Researcher: The target is the tail assembly chaperone from Microbacterium sp. ZXX196: MAETAKKRPQDHKPKAPEKVEITIGDRTVPGKKVVVDGIEVRVPDEALDDFELLDDIRGFQDAQDASRLPSLVRRLVGAEWKTVMDGLRDKETGRVGVERASTFVMDLFEALAPNS

The starting binder is a nanobody, numbered sequentially rather than by an antibody scheme: QVQLVESGGGVVQAGGSLRLSCAASGSIGGFNKWAWYRQAPGNVRRLVAAIYSIGGSTNYEDSVRGRFTISRDNAENTVSLQMNSLKPEDTAIYYCNVKDFSISLREIENSWGQGTQVTVSS

The two are predicted to dock like this:
Amino acid sequence: MAETAKKRPQDHKPKAPEKVEITIGDRTVPGKKVVVDGIEVRVPDEALDDFELLDDIRGFQDAQDASRLPSLVRRLVGAEWKTVMDGLRDKETGRVGVERASTFVMDLFEALAPNS
Amino acid sequence: QVQLVESGGGVVQAGGSLRLSCAASGSIGGFNKWAWYRQAPGNVRRLVAAIYSIGGSTNYEDSVRGRFTISRDNAENTVSLQMNSLKPEDTAIYYCNVKDFSISLREIENSWGQGTQVTVSS
């Protein structure tokens, strides 16, 4: 093998997601701020420690069950649901397309994943 | 775990075409994204095109939209990039990438090929 290709290239790599503090009711919790599909989203770290989110993700991953997407997004983005839906909404039809929502979810997970 | 092998690179005159191919050895989960990236000398590696496992949606860098087509072979664990109307600015090392989201919420299995050179002469 001629090249020792980098397994994690330093390509068009956004920096690790910005660490932020997020206010949820009367609590302040750590989280991450990312931009996906032109939409700025803040995701509390605690949102990823959610057994029901895991169930939604497994249904989506294993069964290709797009009907899991609304619950999955709602658990991840919480109070920012309306902002995310408005950002994904097609201006001509007024609908949030399933394919656009699917790519948003995949890109959101990619943006939240640890990178060096 | 997955090894990716690119092929199809080479030297071509401006206006010409090339078809890149990338084959995976091993299993990739059903929730994945294939992509082609390129890196020109002195520049960072940048996304060229991606194809998503759900719905087959595609995404292209603006400079290649309408000229390049990414496609996935449903049975062969391969992805291809058809490159038409090539320009000298397309000269770069092209890398195949697959991200497997089927492993973990917080950790994506991210596999890269070794790269294949595309050189477009004027």

Where does it sit?

Modeller: Mostly against helices. Binder F31, I54, F101 and L105 cover a hydrophobic patch including target I57, F60, M106 and F109, while binder K33, Y52 and K99 engage the target's acidic D107 and E110. All structures and outcomes here are computed, not measured.

Researcher: The first round combines F31->I in CDR1, Y52->F in CDR2 and S102->M in CDR3. What happens?

Modeller: The variant is predicted to bind far worse. Originally, F31 rests against target F60, Q61 and M106, Y52 hydrogen-bonds to target D107, and binder S102 grazes target Q61. Losing the tyrosine hydroxyl may matter, but no reliable pose emerges to show it.

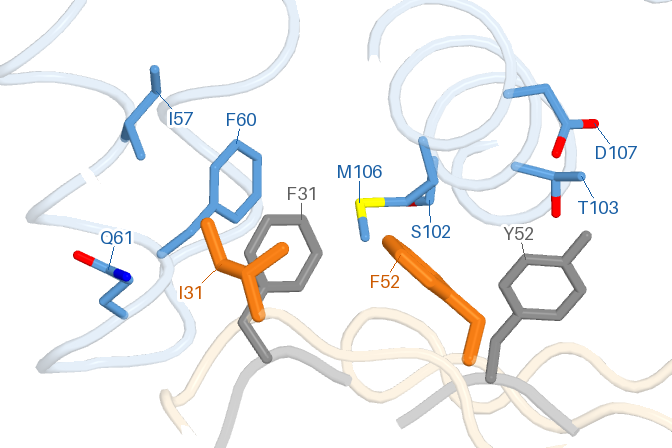
F31->I and Y52->F, with old side chains gray, new ones orange, and target residues, including F60, M106 and D107, blue. Each close-up shows one of several predicted models, with close polar atoms joined by dashes; the text follows the consensus of the predictions, so the two can differ.

Researcher: What about G55->L in CDR2 with E109->Y in CDR3?

Modeller: This pair is predicted to bind better and becomes the working design. Glycine only brushes target E99; in a shifted pose, leucine lies against target V98 and S102, and its backbone hydrogen-bonds to Q64. Binder Y109 merely skims target S116, so leucine seems the likelier contributor.

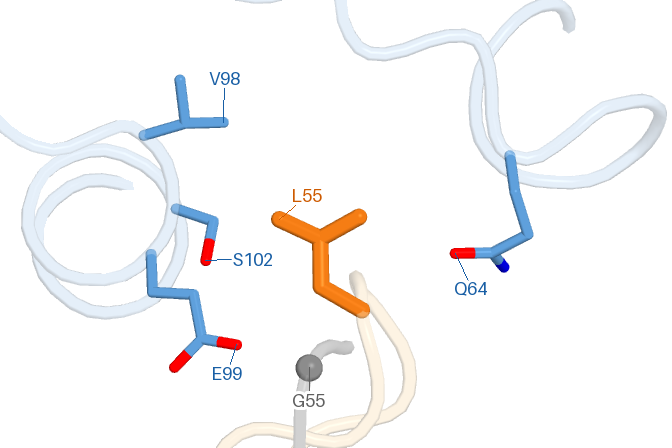
G55->L beside target Q64, V98, E99 and S102.

Researcher: And L105->F in CDR3?

Modeller: It is predicted to be harmless, with no gain, so leucine stays. Both side chains meet target L54, I57 and F109, though phenylalanine gives up L53, and binder L55 loses its hydrogen bond. Extra bulk apparently adds nothing here.

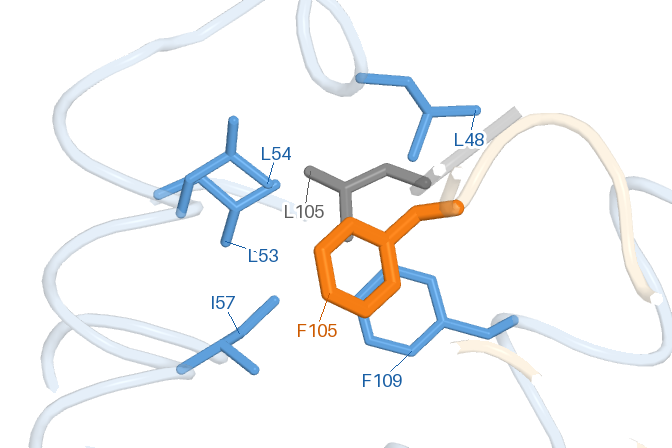
L105->F among target L53, L54, I57 and F109.

Researcher: How does F31->R fare with K99->R and L105->I in CDR3?

Modeller: Together they are predicted to be very harmful. They alter two hydrophobic contacts with target I57 and F109, plus the lysine paired with target E110. Burying charge at binder position 31 could be costly, but the new pose is too uncertain to tell.

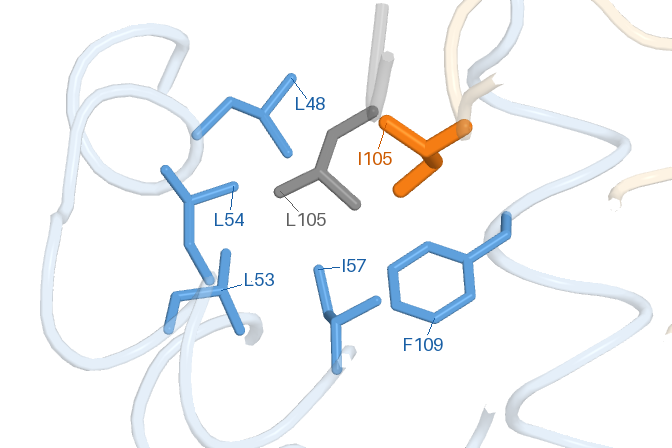
L105->I near target L54, I57 and F109.

Researcher: Suppose the only mutation is L55->N.

Modeller: The design is predicted to bind worse. The pose moves, and asparagine just grazes target E99, without leucine's contacts to Q64, V98 and S102. A polar amide probably replaces that nonpolar surface poorly.

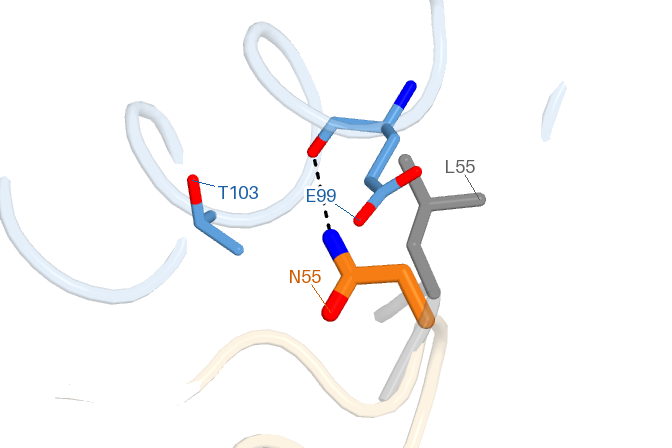
L55->N near target E99 and T103, with the old binder laid onto the new pose.

Researcher: What does Y52->K do?

Modeller: It is predicted to be harmful. Lysine still lies along target T103 and M106 but loses tyrosine's hydrogen bond to D107, and binder K33 loses its salt bridge to that aspartate. Opposite charge alone seems no substitute for a well-placed ring and hydroxyl.

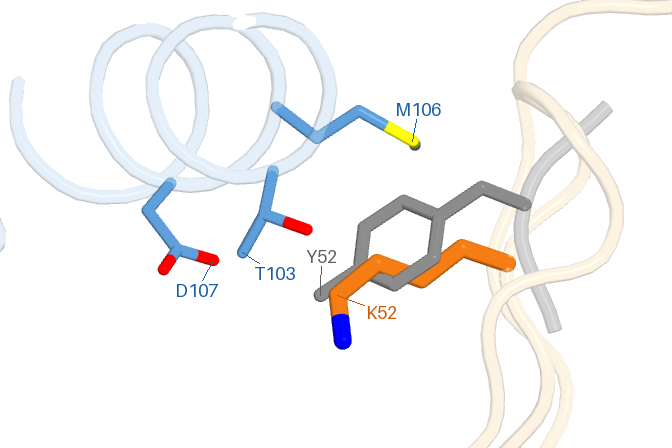
Y52->K facing target T103, M106 and D107.

Researcher: Next come N59->K in CDR2, and S102->Q and I103->L in CDR3.

Modeller: These are predicted to be helpful, and all enter the working design. Binder position 59, previously unengaged, forms a salt bridge with target D107. Binder Q102 loses serine's hydrogen bond to target Q61, while L103 lightly reaches target L54, I57 and Q61. The new charge pair plausibly explains the gain, though it isn't isolated.

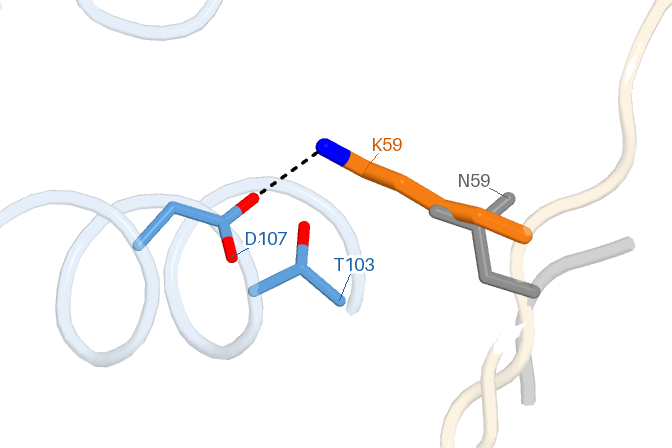
N59->K with target T103 and D107.

Researcher: And Y52->N with T58->S, both in CDR2?

Modeller: That variant is predicted to bind much worse. Asparagine retains only target M106, apparently too short to span T103 and D107 as tyrosine does. Serine gives up threonine's faint contact with target E99.

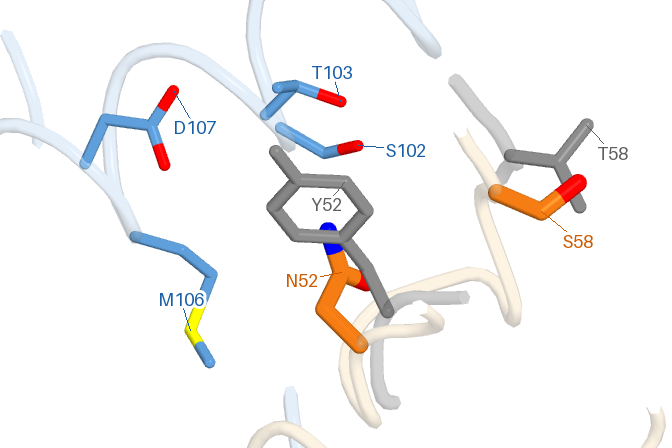
Y52->N and T58->S near target T103, M106 and D107.

Researcher: What comes of I54->F in the same loop?

Modeller: It is predicted to bind better and is carried forward. The ring keeps target F60 and S102, trading M106 for loop residues Q64 and A66, which suggests a broad aromatic face suits this edge of the patch. The pose also shifts, with binder R106 hydrogen-bonding to the backbone of target L48.

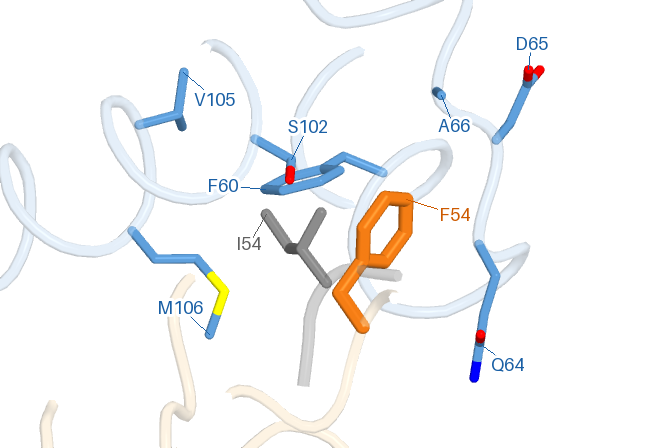
I54->F among target F60, Q64, A66 and S102.

Researcher: How about S104->H in CDR3?

Modeller: Histidine is predicted to be helpful and joins the working design. Serine only skims target L54, I57 and Q61, whereas histidine hydrogen-bonds to Q61, probably thanks to its longer reach.

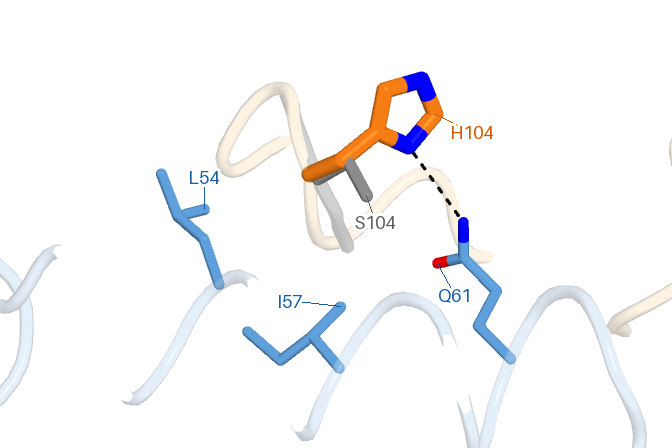
S104->H beside target L54, I57 and Q61.

Researcher: And T58->L?

Modeller: It is predicted to bind about the same, so threonine remains. Either residue hardly reaches target E99, which likely leaves little to gain or lose.

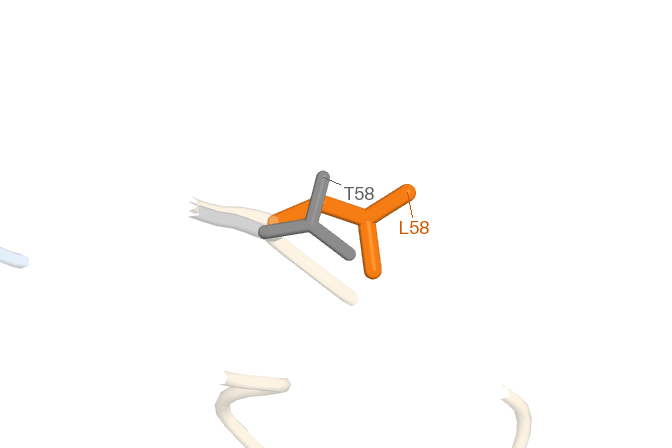
T58->L, with no target residue close enough to draw.

Researcher: This round changes CDR2 with Y52->W, F54->W and S57->R.

Modeller: The combination is predicted to be very harmful. Both tryptophans preserve the earlier contacts, and W54 adds target L69 and V98. However, R57, replacing a serine hydrogen-bonded to target E99, approaches the target's positive R100, and binder K59 loses its salt bridge. Repulsion or crowding may outweigh the added packing.

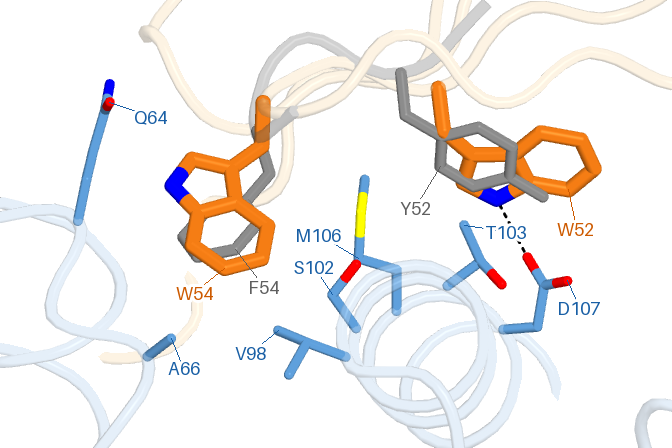
F54->W and Y52->W near target Q64, V98, M106 and D107.

Researcher: What if L55->G restores the original glycine?

Modeller: The result is predicted to bind far worse. Leucine by now rests against target E99, which glycine scarcely reaches, and binder L103 loses contact with target I57. This isolates leucine's value, which may come from both packing and a less flexible loop.

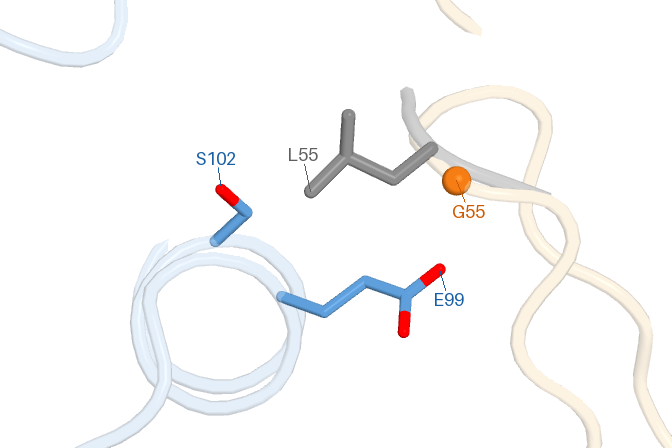
L55->G beside target E99 and S102.

Researcher: Consider F54->L and S57->T, with F101->L in CDR3.

Modeller: They are predicted to be strongly harmful. Binder L54 touches target F60 and M106 but misses Q64, A66 and S102. T57 lacks serine's hydrogen bond to target E99, and L101 keeps target M106 but loses E110. The leucines may underfill spaces that rings occupy, though the effects can't be separated.

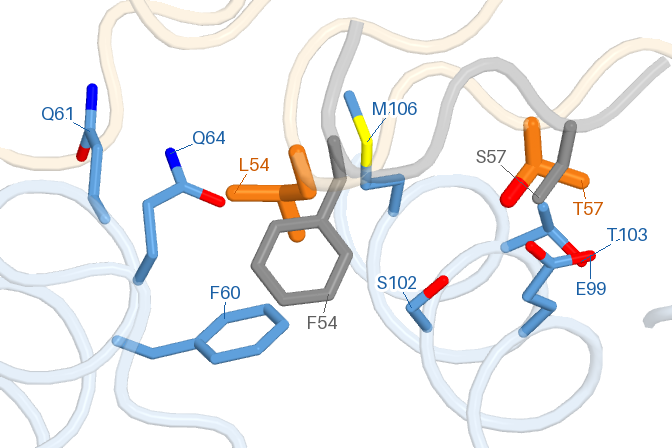
F54->L and S57->T near target F60, E99, T103 and M106.

Researcher: What about N32->R in CDR1 with K99->Y?

Modeller: This pair is predicted to bind much worse. Binder position 32 only grazes target M106 either way. Tyrosine still touches target E110 but cannot make lysine's salt bridge, the likeliest cost.

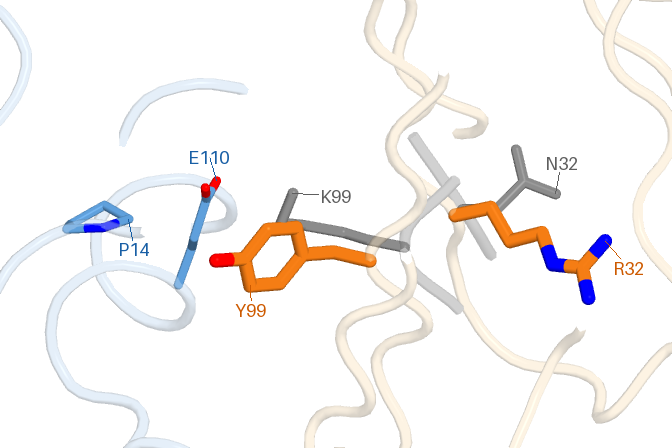
K99->Y and N32->R with target P14 and E110.

Researcher: And Y52->R, F54->I and L55->G together?

Modeller: They are predicted to be very harmful. Arginine forms a salt bridge with target D107, but the pose shifts and binder K33 and K59 lose theirs to it. Isoleucine retains only target F60, and glycine has no steady contact. Since L55->G is damaging alone, arginine's share is unclear.

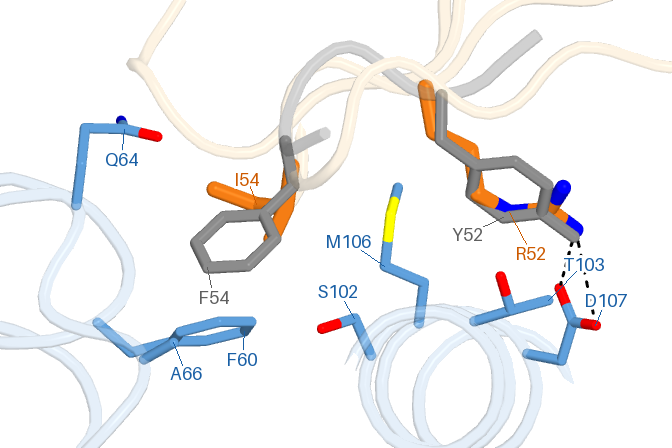
F54->I and Y52->R near target F60, T103, M106 and D107.

Researcher: How do F31->Y, K99->R and L103->D fare?

Modeller: The variant is predicted to bind far worse. Y31 keeps phenylalanine's packing and adds a hydrogen bond to the backbone of target S102, while R99 preserves the bridge to target E110. Aspartate, however, loses leucine's contacts with target I57, F109 and Q61, and binder H104 loses its hydrogen bond as the pose moves. A carboxylate probably suits this hydrophobic patch poorly.

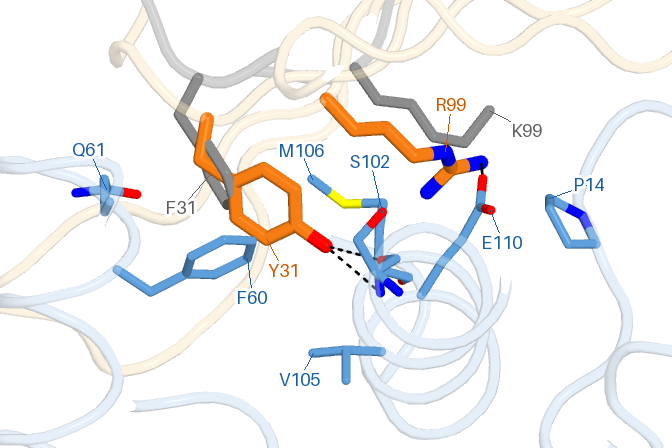
F31->Y and K99->R near target F60, S102, M106 and E110.

Researcher: Which design comes out best overall?

Modeller: The one carrying I54->F, G55->L, N59->K, S102->Q, I103->L, S104->H and E109->Y. It is predicted to bind far better than the start, with a confidently modelled interface: QVQLVESGGGVVQAGGSLRLSCAASGSIGGFNKWAWYRQAPGNVRRLVAAIYSFLGSTKYEDSVRGRFTISRDNAENTVSLQMNSLKPEDTAIYYCNVKDFQLHLREIYNSWGQGTQVTVSS

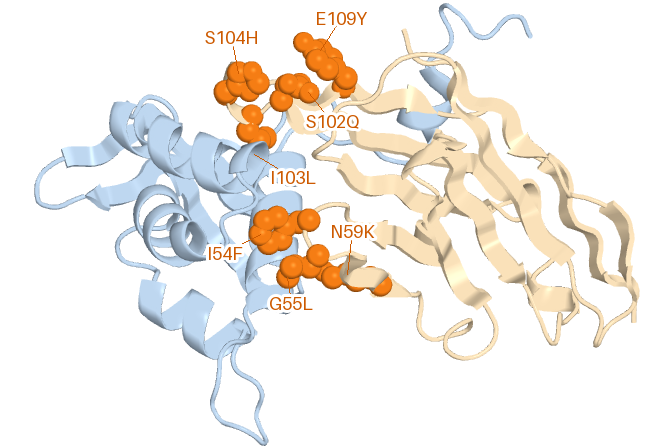
The final complex, target pale blue and binder pale orange, with side chains that differ from the start as orange spheres.

Researcher: So what does this target want from a binder?

Modeller: The predictions favor aromatic rings at binder positions 31, 54 and 101 and leucine at 103, covering the hydrophobic patch. They favor lysines at 33, 59 and 99 against target D107 and E110, with tyrosine at binder position 52 both packing and hydrogen-bonding. Binder L55 and S57 engage target E99, while H104 reaches target Q61.

They disfavor glycine or asparagine at binder position 55 and lysine at 52. Less certainly, because those mutations come in groups, they argue against putting charge into the hydrophobic patch, shrinking the aromatic residues, neutralizing binder K99, or placing arginine beside target R100.